Side-chain edits in a minibinder against the chaperone NapD

A glycine, with no side chain to cover it, sits among valine, isoleucine and histidine neighbours on the β-strands of the target, the chaperone NapD from Pseudomonadota. A 74-residue minibinder is modelled against this surface. All structures and changes in binding described here are computed predictions for each variant, not measurements.

Target sequence: MNYSGVLVSAFPGRYDEMLRELDTIEGVEVHQQDPDHNRCIIVIEAPDVTAEVDLFKAVSTLSGVADAALVVHNFEDDAVVCSSNT

Starting binder: PPPKTLVFLYEDKGVKLIALIDLENGVVRGRFFRKYPGSNEYYELPRTYEAKVDSTKEIILAILDAVYIVLKLQ

Co-folded model of the target and the binder:
Amino acid sequence: MNYSGVLVSAFPGRYDEMLRELDTIEGVEVHQQDPDHNRCIIVIEAPDVTAEVDLFKAVSTLSGVADAALVVHNFEDDAVVCSSNT
Amino acid sequence: PPPKTLVFLYEDKGVKLIALIDLENGVVRGRFFRKYPGSNEYYELPRTYEAKVDSTKEIILAILDAVYIVLKLQ
Repeated sequence: MNYSGVLVSAFPGRYDEMLRELDTIEGVEVHQQDPDHNRCIIVIEAPDVTAEVDLFKAVSTLSGVADAALVVHNFEDDAVVCSSNT
Repeated sequence: PPPKTLVFLYEDKGVKLIALIDLENGVVRGRFFRKYPGSNEYYELPRTYEAKVDSTKEIILAILDAVYIVLKLQ
């Protein structure tokens, strides 16, 4: 079983819509919420890399989702995500 | 098994926040640093993180908790 952590940002005013959309995707779980910045951290659980990629794409294309950034993929993945919001 | 270290960098408006996230002996530990524009020094913050982990899923969740702390520190 493969796991990925993703930082997901909503369009302004669409945070609650994003949460509802995320809840419809099997294999996606909201882990931590940062509603003051219209974002949350999710975990993607999938049996293989292909399924992980498909779930990431499904999240990224949700109508309420403005951006999805991969933070970490398994504990062996040395993922460094640099985010500039200015 | 040898310890593993993940570096997570977050930057906003020239301020850099760093999490050093270690996994050793079933424990995930986070140490946090800040660097302001115009300085060459990273200052260690008083906030730390520690979680006992027994699975791959728990390791990922603990790493994400440390990342969340970085996001809230800005």

The binder lays a helix across the target's strands, using residues from Thr56 to Lys72, and its first strand adds contacts alongside. Each step edits the reference, meaning the best binder so far, beginning with the starting sequence.

Step 1. Lys13→Met/Leu64→Ser changes a loop lysine with no steady target contact and a helix leucine that rests on target Gly5, His31, Ile41, Val71 and Val72. The pair is predicted to be severely damaging. No reliable bound pose emerges. Serine is probably too small and polar to cover the space over the glycine, although the two edits are not tested separately.

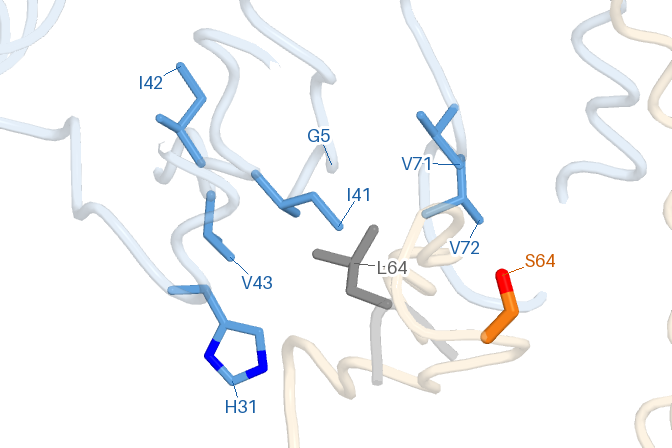
Leu64→Ser overlaid on the reference pose near target Gly5, His31, Ile41, Val71 and Val72, with the old side chain gray, the new one orange and target residues blue. In every panel, a dashed line is a polar contact in that particular model; the text goes by what most predictions agree on, which may be fewer bonds.

Step 2. Leu71→Asp replaces a helix residue that lies against target Leu7, Arg39 and Ile41, with a backbone hydrogen bond to that arginine. Predicted affinity decreases sharply, and the binder cannot be placed with confidence. Aspartate could in principle pair with the arginine, but losing nonpolar contact and pressing a charge against leucine and isoleucine likely costs much more.

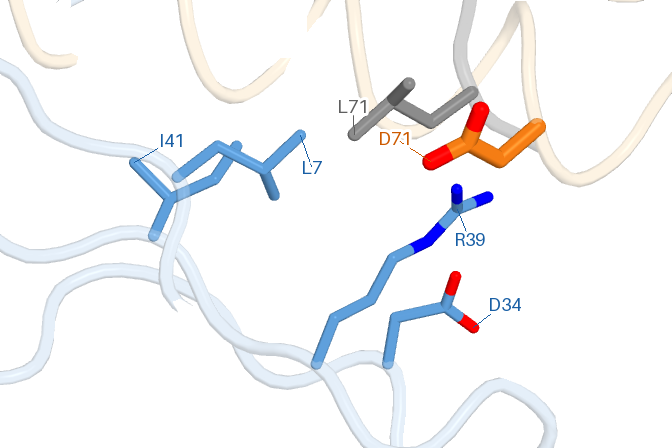
Leu71→Asp overlaid on the reference pose, with target Leu7, Asp34, Arg39 and Ile41.

Step 3. Ser39→Thr adds a methyl group to a binder loop residue that has no regular partner on the target. The modelled interaction gets stronger, and this variant becomes the reference. The threonine makes no steady contact either. Elsewhere, binder Phe8 gains target Val72 and Cys82, and binder Tyr10 trades a hydrogen bond to target Arg39 for packing on target Val71. Binder Thr56 and Ile60 lose target Tyr3 and Asn74, respectively. The benefit may come indirectly, from a shift in how the binder sits.

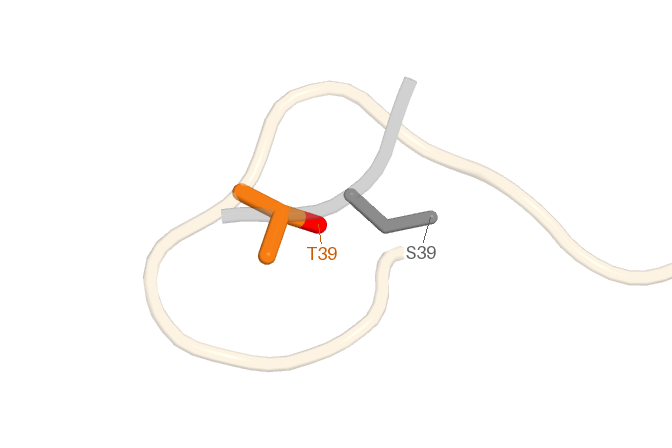
Ser39→Thr, with the earlier binder overlaid on the new pose and no target residue near enough to draw.

Step 4. Leu23→Gly removes a loop side chain that does not engage the target. The edit is predicted to be tolerated, with no gain, and the reference stays. The glycine is also free of the target, while binder Ile60 exchanges target His73 for Asn74. The interface seems not to depend on this leucine.

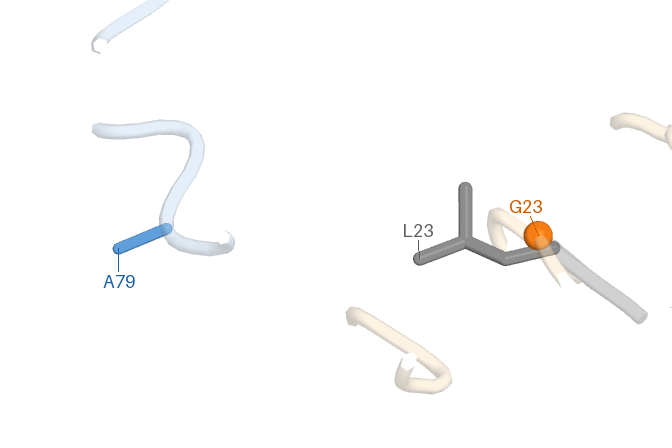
Leu23→Gly, with target Ala79.

Step 5. Thr56→Ser/Leu61→Lys alters two helix residues that touch target Asn74 and His31, respectively. Predicted affinity is about the same, so neither edit is kept. The serine lies against target Tyr3. The lysine forms a salt bridge with target Glu29, contacts target His31 and Val43, and makes a backbone hydrogen bond to the histidine. Binder Ile63 gains target Phe75, while binder Leu71 loses target Ile41. The salt bridge may only repay the cost of taking its charges partly out of water.

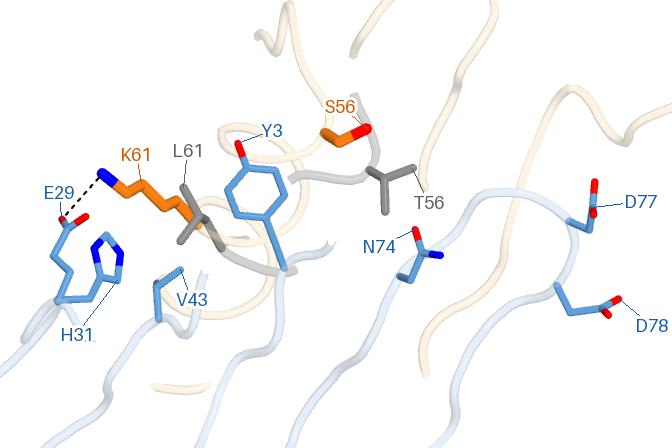
Thr56→Ser/Leu61→Lys, with target residues including Tyr3, Glu29, His31, Val43 and Asn74.

Step 6. Phe8→His changes a ring on the binder's first strand that sits on target Val72 and Cys82. The modelled interaction holds level, and the reference is unchanged. Histidine retains only the valine contact, and binder Ile60 loses target His73. A smaller, more polar ring apparently suffices here.

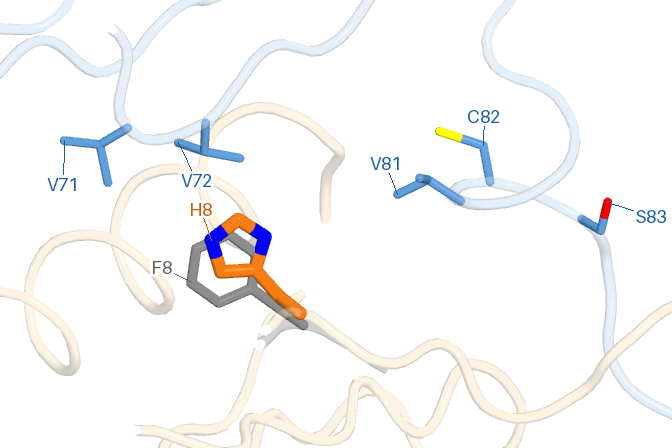
Phe8→His, with target Val71, Val72, Val81, Cys82 and Ser83.

Step 7. Leu9→Ile/Leu61→Lys edits a strand residue that grazes target Ser83 and the helix leucine on target His31. The pair is predicted to be tolerated but brings no advantage, and it is not carried forward. The isoleucine has no lasting target contact, while the lysine again reaches target Glu29, His31 and Val43. Binder Thr56 gains target Tyr3, and binder Ile60 loses target His73. As in step 5, added contacts at position 61 do not translate into a better prediction.

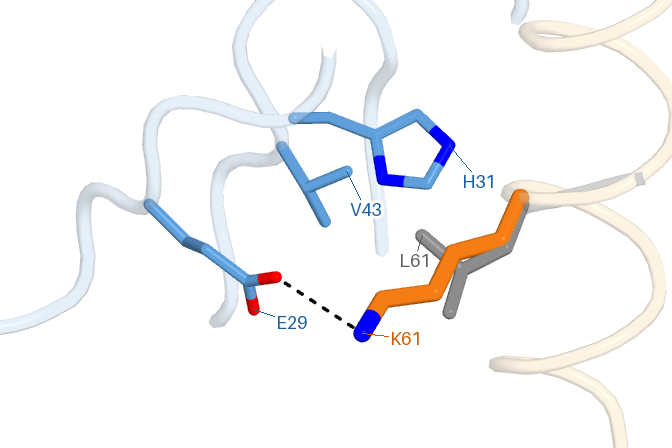
Leu61→Lys, with target Glu29, His31 and Val43.

Step 8. Asp12→Ser removes a negative charge from a strand position in marginal contact with target Arg39 and Asn85. Predicted affinity increases, and Ser12 joins Thr39 in the reference. The serine only brushes the asparagine, while binder Ile63 picks up target Phe75. That nonpolar contact might help, but it also appears in step 5 without a gain, so the cause is uncertain.

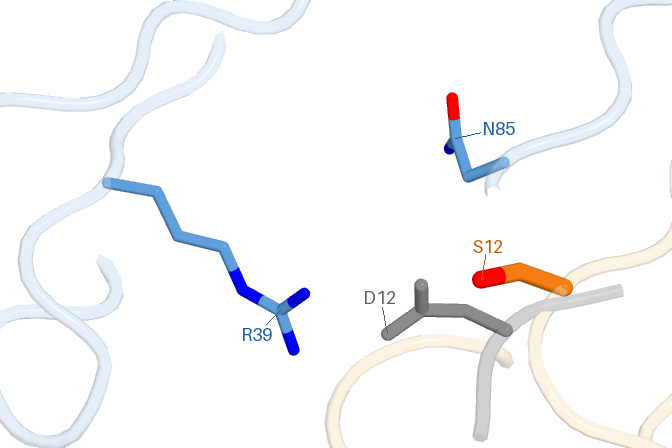
Asp12→Ser, with target Arg39 and Asn85.

Step 9. Lys35→Arg exchanges one positive side chain for another on the binder's third strand, which at this position has no steady target contact. The modelled interaction is essentially unchanged, and the reference keeps lysine. Arginine finds no partner either. Binder Leu6 and Ile63 both lose target Phe75, which suggests that contact with this ring matters little.

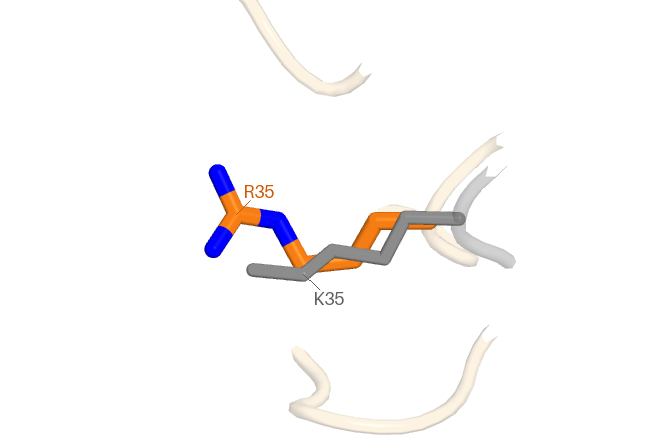
Lys35→Arg, with no target residue close enough to show.

Step 10. Leu9→Tyr puts an aromatic ring where the leucine just reaches target Cys82. Predicted affinity stays where it is, and the edit is set aside. The tyrosine skims target Cys82 and Ser83, and binder Ile63 loses target Phe75. The position is probably too peripheral for extra bulk to bury much surface.

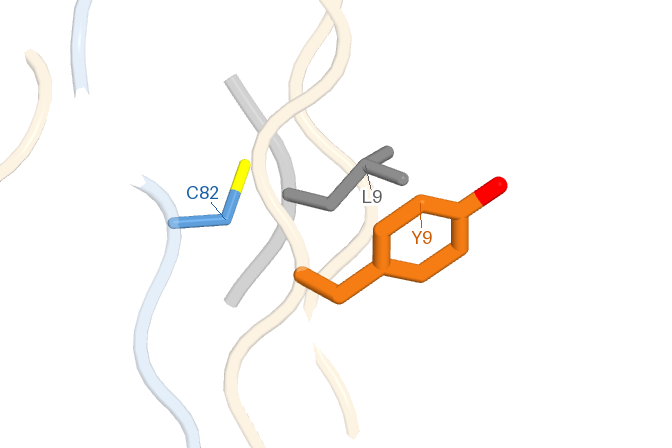
Leu9→Tyr, with target Cys82.

Step 11. Leu61→Lys, now alone, replaces the leucine lying on target His31. The edit is predicted to be neutral, so the reference stands. The lysine repeats its salt bridge to target Glu29, its backbone hydrogen bond to His31 and its packing on His31 and Val43. Binder Lys57 also pairs with that glutamate, and binder Thr56 gains target Tyr3, but binder Leu71 loses target Ile41. All three variants with this lysine suggest that charge pairing here yields little net benefit.

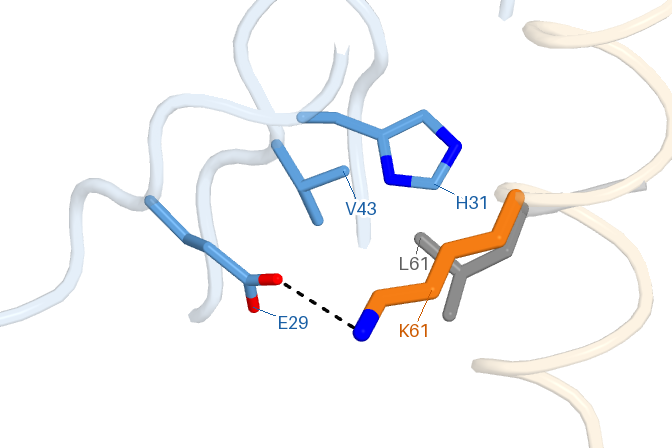
Leu61→Lys beside target Glu29, His31 and Val43.

Step 12. Leu64→Trp enlarges the side chain seated among target Gly5, His31, Ile41, Val71 and Val72. The modelled interaction gets far weaker. There is no dependable pose from which to read new contacts. The hollow over the glycine likely fits leucine but cannot take an indole ring without displacing the helix, so hydrophobicity alone seems insufficient.

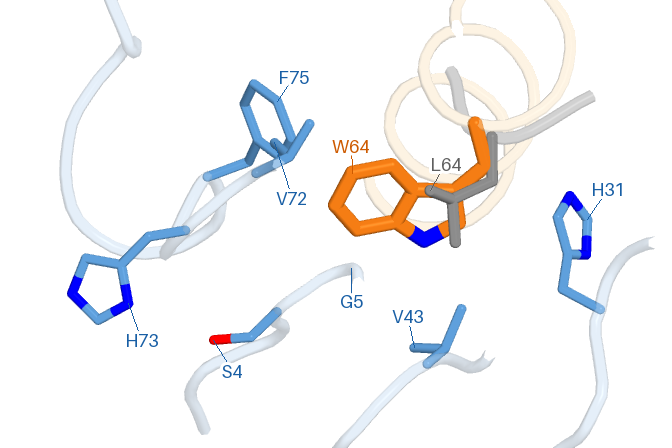
Leu64→Trp, with target residues including Gly5, His31, Val43, Val72 and Phe75.

Step 13. Leu23→Phe/Lys57→Leu changes the loop leucine that lacks a target partner and a helix lysine that leans on target Tyr3. The pair is predicted to be tolerated, without improving on the reference. The phenylalanine stays off the target, and the new leucine keeps the tyrosine contact, while binder Leu6 and Ile63 lose target Phe75. The tyrosine ring probably accepts either leucine or the aliphatic stem of lysine.

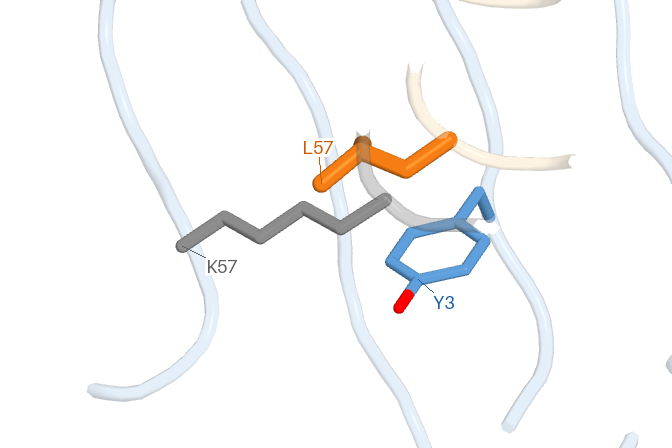
Lys57→Leu, with target Tyr3.

Step 14. Lys57→Leu/Leu64→Tyr edits the lysine on target Tyr3 together with the leucine over target Gly5 and its neighbours. Predicted affinity decreases greatly, and the complex has no trustworthy pose. Since Lys57→Leu is tolerated in step 13, the new tyrosine is the likely cause. Like tryptophan, it may be too long and rigid for the hollow.

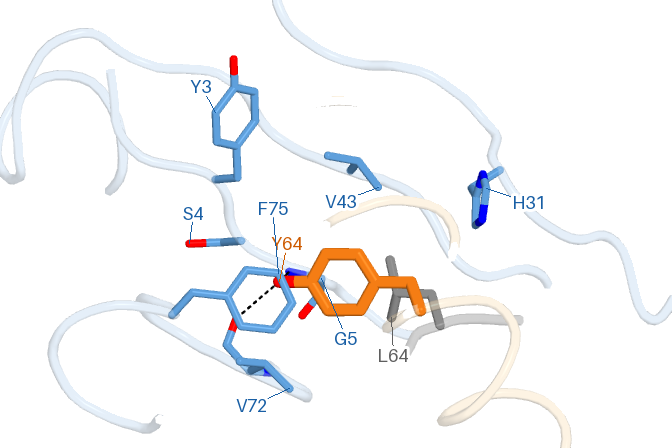
Leu64→Tyr, with target residues including Tyr3, Gly5, His31, Val43 and Val72.

Step 15. Asp65→His replaces a helix residue that hydrogen-bonds to target His31 and Gln32. The edit is predicted to be highly damaging. Histidine makes neither bond and only grazes the glutamine. Binder Tyr68 also loses its packing on target Gln33, and binder Leu6 and Ile63 lose target Phe75. The compact carboxylate likely holds this side of the helix in place by accepting hydrogen bonds in a geometry that the larger ring cannot match.

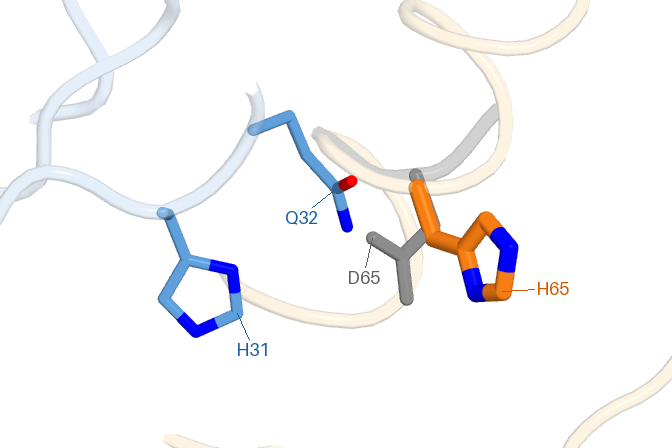
Asp65→His, with target His31 and Gln32.

Step 16. Lys4→Asn/Leu9→Glu changes a loop lysine with no persistent target contact and the strand leucine at the fringe of target Cys82. The pair is predicted to be advantageous and enters the reference. The asparagine has no steady partner, the glutamate touches the cysteine only lightly, and binder Leu6 and Ile63 lose target Phe75. These contacts do not explain the gain. Both edits make the binder more negative, which may matter, but neither can be credited alone.

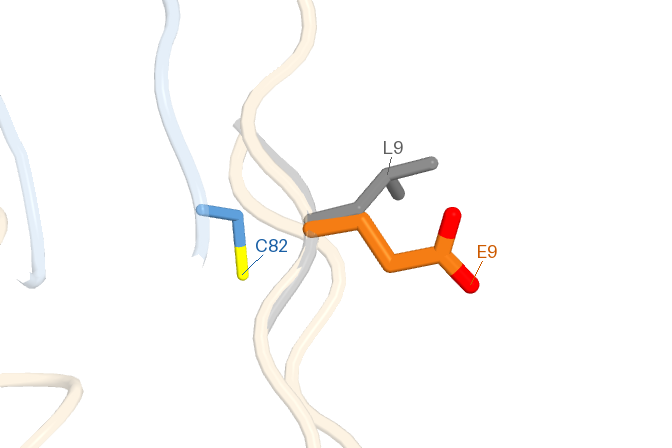
Leu9→Glu, with target Cys82.

The best design overall is that of step 16, carrying Lys4→Asn/Leu9→Glu/Asp12→Ser/Ser39→Thr. Its modelled interaction is far stronger than that of the starting binder, and its interface is predicted with confidence.

Final binder: PPPNTLVFEYESKGVKLIALIDLENGVVRGRFFRKYPGTNEYYELPRTYEAKVDSTKEIILAILDAVYIVLKLQ

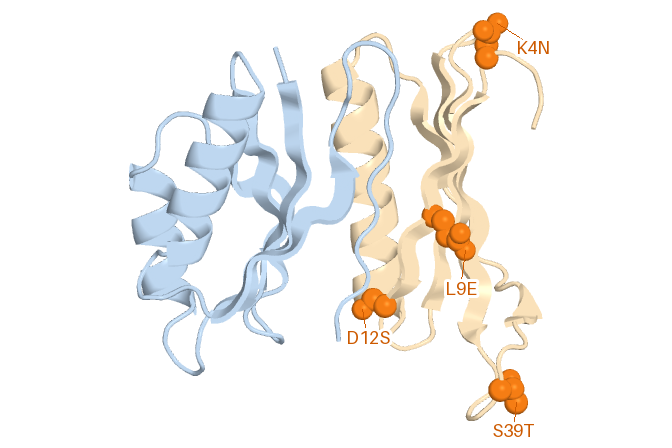
The whole final complex, with the target pale blue, the binder pale orange and the side chains that differ from the start as orange spheres.

Against NapD, the predictions favor a helix with medium-sized aliphatic side chains on the nonpolar strand surface and a hydrogen-bond acceptor beside them. Binder Leu64 covers target Gly5, binder Leu71 lies on target Leu7, Arg39 and Ile41, and binder Asp65 bonds to target His31 and Gln32. Several unedited positions complete the modelled interface: binder Ile60, Ile63, Val67 and Tyr10 around target Val71 and Val72, binder Tyr68 on target Gln32, Gln33 and Ile41, and binder Lys72 paired with target Asp34.

The margins are more permissive in the predictions, accepting phenylalanine or histidine at binder position 8 and lysine or leucine at 57 and 61. The favored Thr39, Ser12 and Asn4 with Glu9 all lie at or beyond the edge of the interface and probably act indirectly. The changes to avoid, by the same predictions, are a small polar or bulky aromatic residue at 64, aspartate at 71, and histidine in place of the carboxylate at 65.